# Nanobody replacements against protein YffB

Target, protein YffB from Gammaproteobacteria: MTTTLYGIKNCDTVKKARKWLEENTIDYTFHDFRVDGINADMITGWLQQQPVEKLVNKRSTTWKQLSDDDKNNLSDTSAISLCVAHETLVKRPVLDHNGDIHLGFKAADYTAIFGK

Starting nanobody, numbered sequentially along the chain: EVQLLESGGGEVQPGGSLRLSCAASGFTVSSYFMSWYRQAPGKQREWVSTIDRSGDTIYAESVKGRFTISRDNAKNTLYLQMSSLRAEDTAVYYCAKPANVGSSSGISKPSWGQGTLVTVKP

Predicted structure:
């Protein structure tokens, strides 16, 4: 049984997810992209279960600053490369609970996932 | 029914080469990004390489320049050409198809083959 939460420490949704986990006494490891890194293995693994359209945060300032070619030609491999280069493109947090990948945070979703 | 059958594994000396195959049925290989993973004894499964629907490729740093992923759409088969093999490449190699988004059963998970063992002698 393993639970890992991925994100950026100062991100509001990540903070909310961590608070929920801690208040509910869930043992978990936090992986901070800016301290612990982000690589293609991680992104590719998440894409095994989650589509590019959900994993890439198109509402971010980082997305809006990408070239038109990058935006219009987003593919699986280019999404991997872009997310490794720009960690803020990743929809946060990413929850890996016993190998199941969940994106974003809502308290109701976490309640269902953890049986609380 | 989705099936993935890996083959081509075996024993090889350091510096040697092997070509792995993944015969796919129940889906069209070119309609999905396809990946190779590997798992050494006692280790977590590790991503090796991916080829996307357009044919673009990406590799883990540990294999870049030594391994080449490819596919043959007519044979519906994925390949991994491995060269300059090292002891640390010893693992069971798996091909993987990603989960389908929106599966009605809620059991949509990546599909894996049974794996093929590659042993690089010390």
């Amino acid at each position: 049984m393993t639970t890992t939460l991925y994100g950026i420490k100062n991100c509001d949704t990540v903070k909310k997810a961590r608070k929920w986990l801690e208040e509910n006494t869930i043992d978990y490891t936090f992986h901070d992209f800016r301290v612990d890194g982000i690589n293609a293995d991680m992104i590719t693994g998440w894409l095994q279960q989650q589509p590019v359209e959900k994993l890439v945060n198109k509402r971010s300032t980082t997305w809006k600053q990408l070239s038109d070619d990058d935006k219009n030609n987003l593919s699986d491999t280019s999404a991997i490369s872009l997310c490794v280069a720009h960690e803020t493109l990743v929809k946060r947090p990413v929850l890996d609970h016993n190998g199941d990948i969940h994106l974003g945070f809502k308290a109701a979703d976490y309640t269902a996932i953890f049986g609380k | 029914e989705v099936q993935l059958l890996e083959s081509g594994g075996g024993e090889v000396q350091p510096g040697g080469s092997l070509r792995l195959s993944c015969a796919a049925s129940g889906f069209t290989v070119s309609s999905y990004f396809m990946s190779w993973y590997r798992q050494a004894p006692g280790k977590q499964r590790e991503w090796v390489s991916t080829i996307d629907r357009s044919g673009d490729t990406i590799y883990a740093e540990s294999v870049k320049g030594r391994f080449t992923i490819s596919r043959d759409n007519a044979k519906n088969t994925l390949y991994l050409q491995m060269s300059s093999l090292r002891a640390e490449d010893t693992a069971v190699y798996y091909c993987a198809k990603p989960a389908n988004v929106g599966s009605s059963s809620g059991i949509s998970k990546p599909s894996w083959g049974q794996g093929t063992l590659v042993t690089v002698k010390p």

Every structure and binding effect here is computed rather than measured.

## Phenylalanine 33 to leucine, proline 98 to serine, lysine 109 to proline

Q: Is this mutant affinity-enhancing, affinity-reducing or affinity-neutral?

A: Strongly affinity-reducing, as predicted. Originally, binder Phe33 rests against target Leu47, Gln48 and Asp76, Pro98 meets target Gln48, and Lys109 forms a salt bridge with target Asp100. The mutant has no reliable pose, and no single replacement can be blamed.

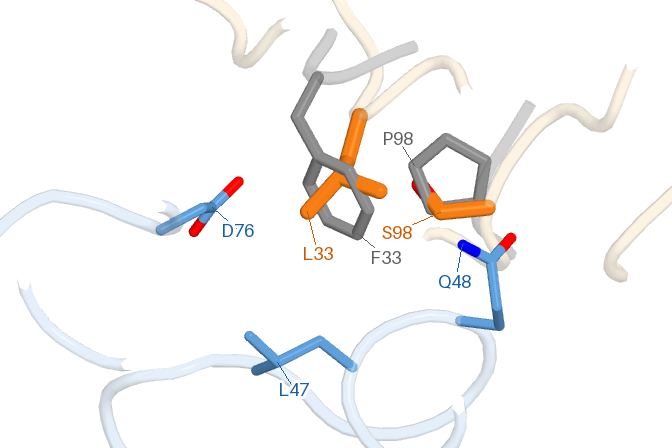
Phenylalanine 33 to leucine and proline 98 to serine (old gray, new orange), with target Leu47, Gln48 and Asp76 (blue). These views use one predicted model apiece and draw its polar contacts as dashes; a bond that most other predictions lack is treated as absent in the text.

## Proline 110 to glycine

Q: Does this replacement help or harm binding?

A: It harms predicted binding greatly. Binder Pro110 lies against target Gln48 and Gln49. Glycine removes the ring and frees the backbone, perhaps explaining why no convincing pose emerges.

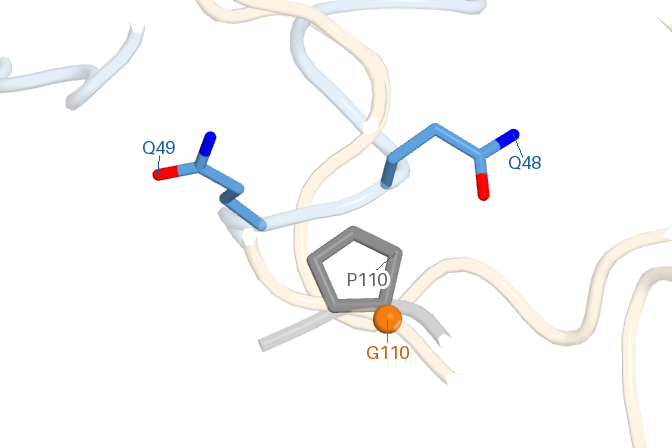
Proline 110 to glycine, overlaid on the earlier pose beside target Gln48 and Gln49.

## Phenylalanine 33 to arginine, arginine 53 to glutamine, lysine 109 to isoleucine

Q: Is binding tightened or loosened?

A: Much loosened in the prediction, with no dependable pose. Phe33's aromatic ring goes, along with the binder charges that pair Arg53 with target Asp76 and Lys109 with target Asp100. Their effects cannot be separated.

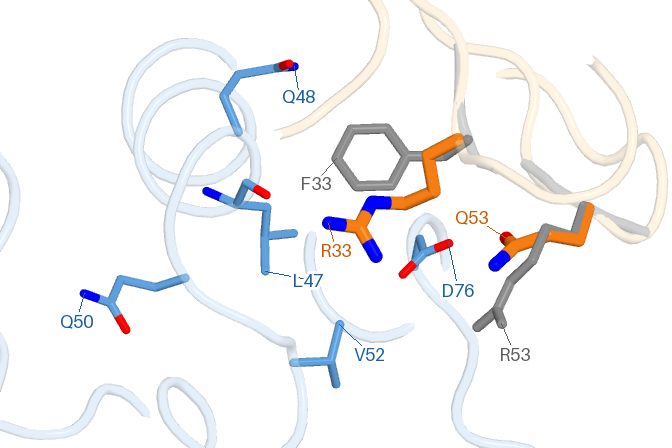
Phenylalanine 33 to arginine and arginine 53 to glutamine, overlaid near target Leu47, Gln48 and Asp76.

## Proline 98 to glutamine

Q: Is affinity enhanced, reduced or unchanged?

A: Predicted affinity is sharply reduced. Binder Pro98 sits against target Gln48, whereas the mutant cannot be placed reliably. Proline's compact ring may both fit there and shape the CDR3 loop.

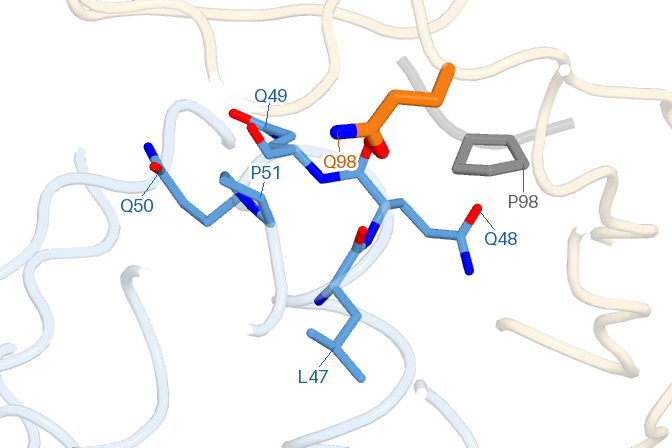
Proline 98 to glutamine, with target Leu47 through Pro51.

## Serine 31 to glutamine, phenylalanine 33 to leucine, proline 98 to glycine

Q: Do these replacements help or harm?

A: They harm modelled binding. Binder Leu33 keeps target Leu47 and Asp76 but loses Gln48, which Gly98 only grazes. Binder position 31 makes no lasting contact either way, so thinner packing around target Gln48 is a plausible cause.

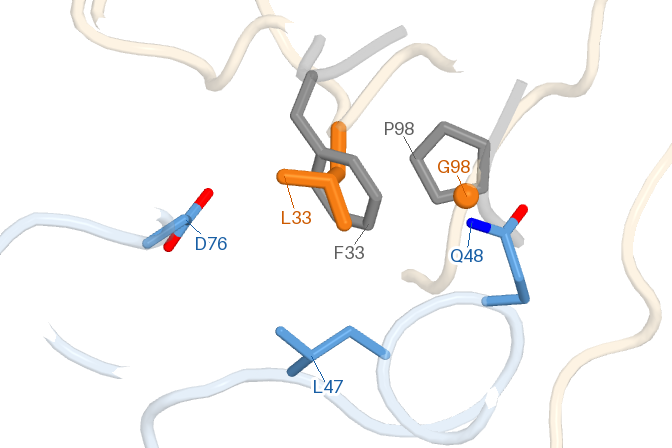
Phenylalanine 33 to leucine and proline 98 to glycine, with target Leu47, Gln48 and Asp76.

## Phenylalanine 33 to tyrosine, threonine 50 to phenylalanine, lysine 109 to leucine

Q: Does binding tighten or loosen?

A: It is expected to loosen greatly, and the pose is uncertain. Binder Thr50 only brushes target Thr44 and Thr77. Added bulk here or at position 33 may crowd the interface, while Leu109 cannot form the salt bridge.

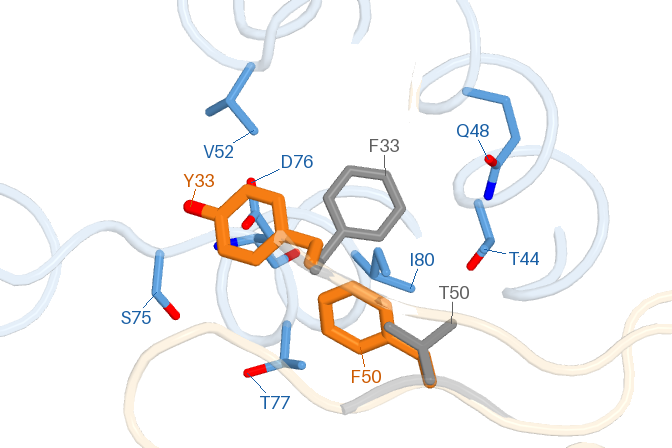
Phenylalanine 33 to tyrosine and threonine 50 to phenylalanine, overlaid near target Thr44, Gln48, Asp76 and Thr77.

## Alanine 99 to glycine

Q: Is this affinity-enhancing, affinity-reducing or affinity-neutral?

A: Affinity-enhancing, by prediction, making this the best design so far. Binder Gly99 keeps the backbone-to-backbone hydrogen bond with target Gln48, and binder Ile107 gains contact with target Gln49. Glycine's flexibility may let the loop settle closer.

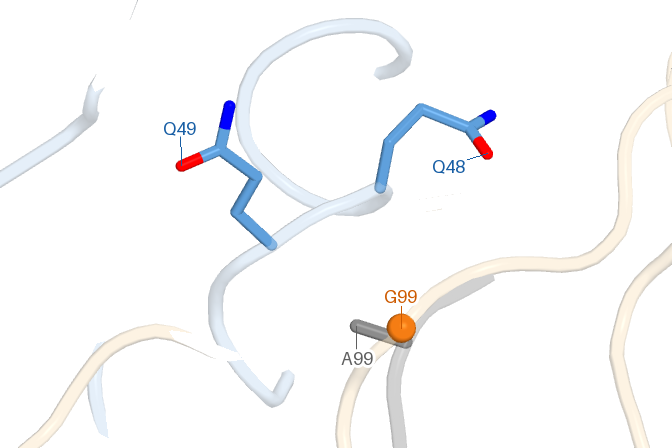
Alanine 99 to glycine, with target Gln48 and Gln49.

## Aspartate 56 to glycine

Q: Added to Gly99, does this help or harm?

A: It badly harms computed binding. Binder Asp56 skims target Ser75 and Thr77; glycine skims only Thr77. The pose shifts: binder Tyr32 and Phe33 gain contacts, but Ser35 and Tyr37 lose hydrogen bonds to target Gln48, as does Trp47 to target Asp41. The small local change does not explain the shift.

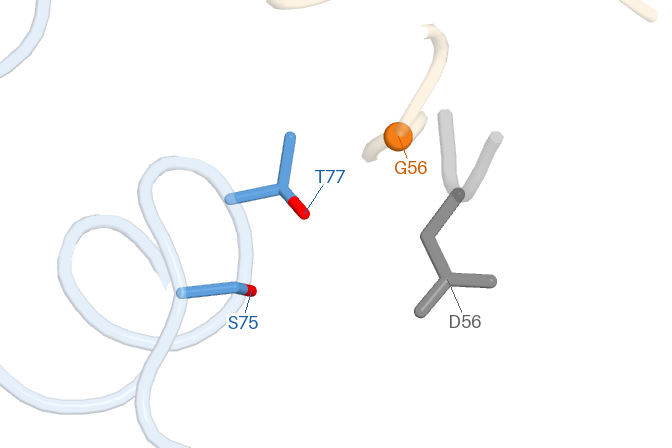
Aspartate 56 to glycine, with target Ser75 and Thr77.

## Proline 98 to leucine

Q: Is binding tightened or loosened?

A: Greatly loosened, as modelled. Binder Pro98's fit against target Gln48 gives way to an uncertain pose, suggesting that hydrophobicity cannot substitute for proline's shape.

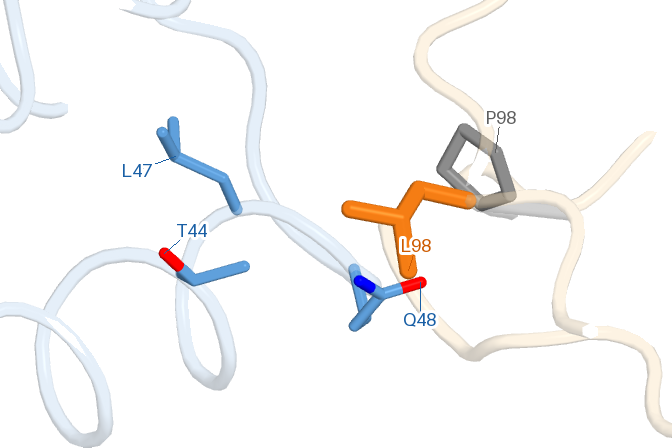
Proline 98 to leucine, overlaid near target Thr44, Leu47 and Gln48.

## Phenylalanine 33 to isoleucine, isoleucine 58 to valine, lysine 97 to arginine

Q: Does affinity rise, fall or hold?

A: Predicted affinity falls steeply. Binder Ile33 adds contact with target Thr44, Val58 loses target Ile80, and position 97 still grazes target Gln48. The pose shifts, breaking the hydrogen bonds from binder Ser35 and Tyr37 to target Gln48 and from Trp47 to target Asp41. New bonds apparently cannot compensate.

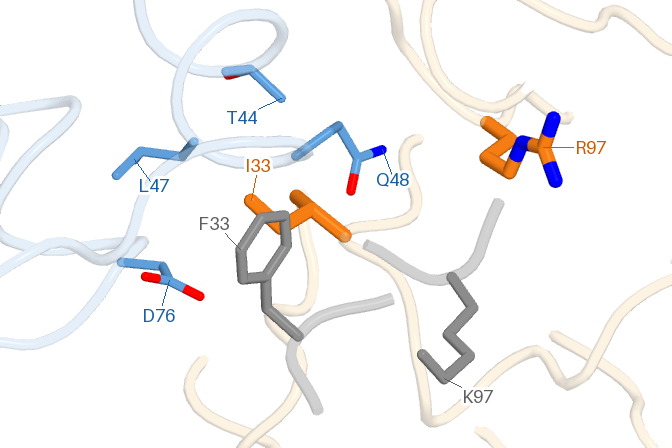
Phenylalanine 33 to isoleucine and lysine 97 to arginine, with target Thr44, Leu47, Gln48 and Asp76.

## Glycine 106 to threonine

Q: Does this replacement help or harm?

A: Neither, really, in the prediction. Neither residue touches the target consistently, and the best design so far keeps Gly106.

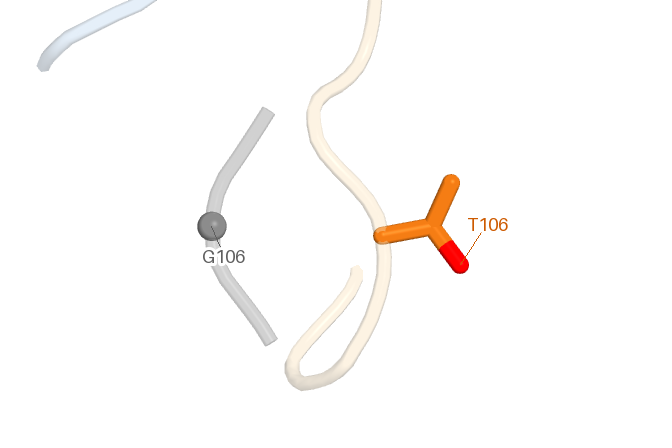
Glycine 106 to threonine, with the old binder overlaid on the new pose.

## Isoleucine 58 to leucine, valine 101 to serine, serine 108 to proline

Q: Does binding tighten or loosen?

A: It is predicted to tighten, and all three replacements carry forward. Binder Leu58 keeps target Thr77 and Ile80, position 101 has no steady contact just before or after, and Pro108 still brushes target Gln48 and Gln49. Binder Ser35 loses its hydrogen bond to target Gln48. These contacts do not explain the gain.

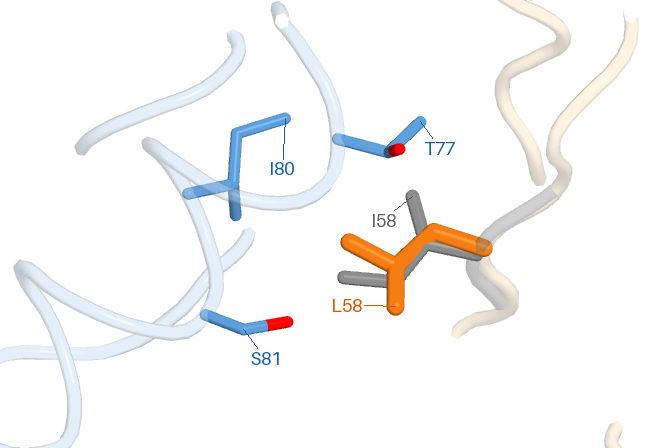
Isoleucine 58 to leucine, with target Thr77, Ile80 and Ser81.

## Arginine 53 to methionine, aspartate 56 to glycine, asparagine 100 to aspartate

Q: Is this mutant affinity-enhancing, affinity-reducing or affinity-neutral?

A: Affinity-enhancing, as computed, and it becomes the best design so far. Binder Arg53 has already lost its salt bridge to target Asp76, which Met53 merely grazes. Binder position 56 still skims target Thr77, and binder position 100 stays uninvolved.

Binder Asp52 gains a hydrogen bond to target Asp76's backbone, perhaps outweighing the closeness of their like charges. Gly56, unfavorable alone earlier, is tolerated here, so its effect seems to depend on context.

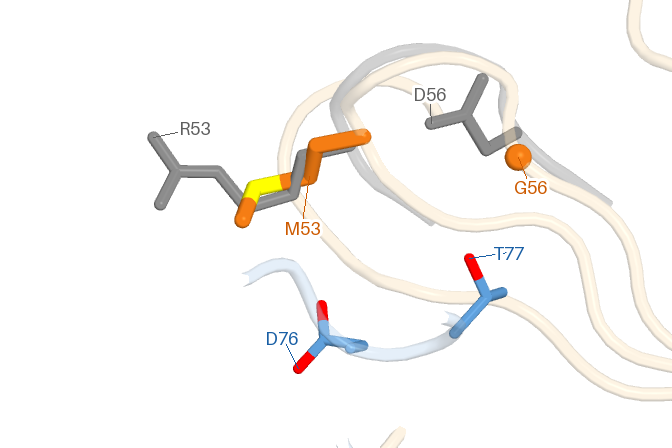
Aspartate 56 to glycine and arginine 53 to methionine, with target Asp76 and Thr77.

## Aspartate 52 to threonine

Q: Does this help or harm binding?

A: It harms predicted binding severely, leaving no trustworthy pose. Binder Asp52 hydrogen-bonds to target Ser75 and Thr77 and to the backbone of Asp76 and Thr77. Threonine's hydroxyl probably cannot reproduce the carboxylate's network.

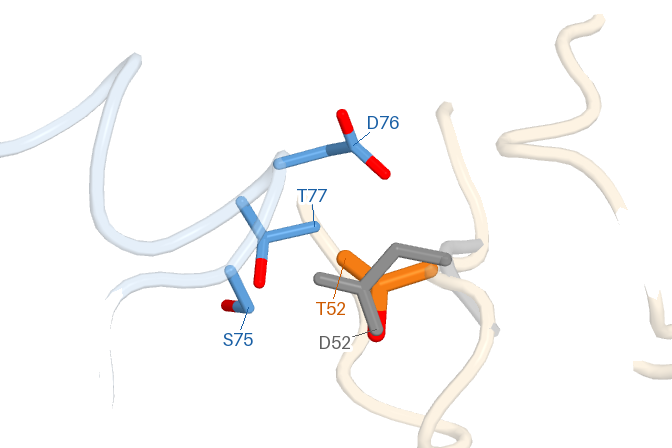
Aspartate 52 to threonine, overlaid near target Ser75, Asp76 and Thr77.

## Aspartate 52 to glutamate, methionine 53 to glutamate, isoleucine 107 to valine

Q: Is binding tightened or loosened?

A: Much loosened, by prediction, with no settled pose. Binder Glu52 may overreach aspartate's hydrogen bonds, and Glu53 may repel target Asp76. Valine also shortens Ile107, which now lies against target Gln49, Asp100 and His102.

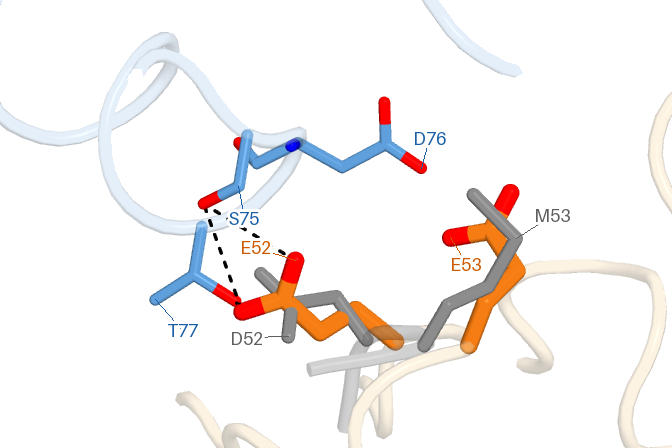
Aspartate 52 and methionine 53 each to glutamate, with target Ser75, Asp76 and Thr77.

## Phenylalanine 33 to serine, threonine 57 to leucine, proline 98 to leucine

Q: Is affinity enhanced, reduced or unchanged?

A: Computed affinity is greatly reduced. Binder Ser33 hydrogen-bonds to target Asp76 but abandons Leu47 and Gln48, while position 57 still grazes target Thr77. Binder Leu98 adds target Thr44, and binder Gly99 bonds to target Leu47's backbone. However, binder Asp52 loses its bond to target Asp76, and Ile107 leaves target His102. The losses apparently dominate.

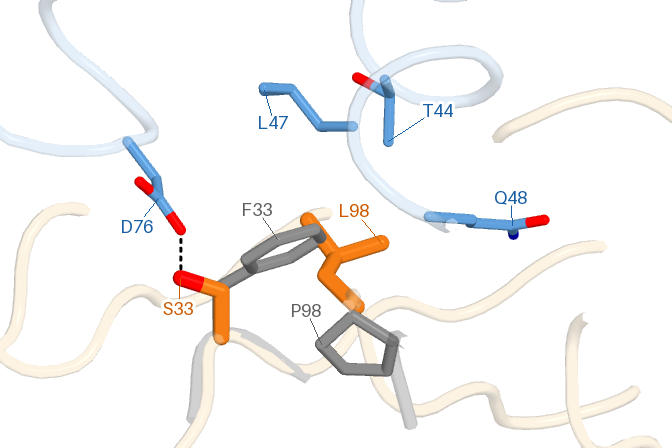
Phenylalanine 33 to serine and proline 98 to leucine, with target Thr44, Leu47, Gln48 and Asp76.

## Serine 35 to asparagine, aspartate 52 to glutamate, serine 54 to aspartate

Q: Do these replacements help or harm?

A: They harm expected binding greatly, and no clear pose results. Binder Ser35 lightly touches target Thr44 and Gln48, as Ser54 does target Ser75. Disturbing Asp52's network and adding negative charge nearby are plausible causes, though neither is isolated.

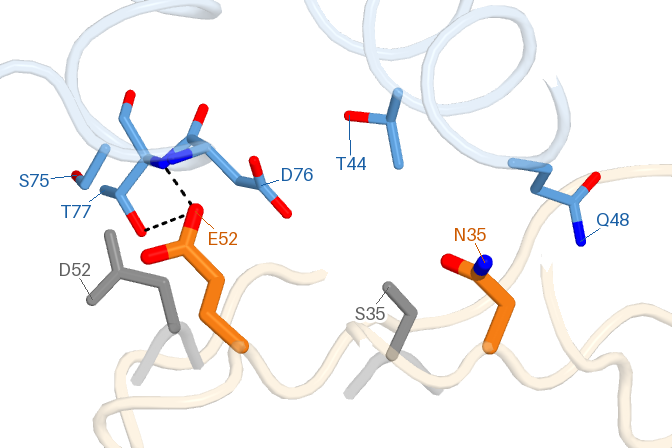
Aspartate 52 to glutamate and serine 35 to asparagine, with target Thr44, Gln48 and Ser75 through Thr77.

## What the predictions favor

The best design overall carries Met53, Gly56, Leu58, Gly99, Asp100, Ser101 and Pro108. It has a confidently modelled interface and far better predicted binding than the start.

Its sequence: EVQLLESGGGEVQPGGSLRLSCAASGFTVSSYFMSWYRQAPGKQREWVSTIDMSGGTLYAESVKGRFTISRDNAKNTLYLQMSSLRAEDTAVYYCAKPGDSGSSSGIPKPSWGQGTLVTVKP

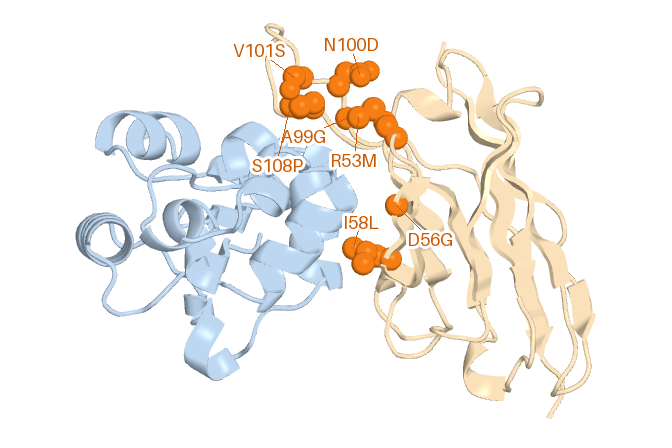
The final complex, with the target pale blue, the binder pale orange and changed side chains as orange spheres.

The predictions favor surrounding the target's helical Gln48 with the binder's aromatic Phe33, the rings of Pro98 and Pro110, and hydrogen bonds from Tyr37 and the Gly99 backbone. Target Ser75 through Thr77 suits a short carboxylate, binder Asp52.

Hydrophobic binder residues extend the interface: Trp47 against target Ala40, Asp41 and Thr44, Leu58 against target Thr77 and Ile80, and Ile107 against target Gln49, Asp100 and His102. Binder Lys109 supplies a positive partner for target Asp100, although it and Phe33 are only ever replaced in combinations.

The predictions argue against replacing binder Asp52, Pro98 or Pro110, and against trading the hydrogen bonds of Tyr37 and Trp47 for new contacts in a shifted pose.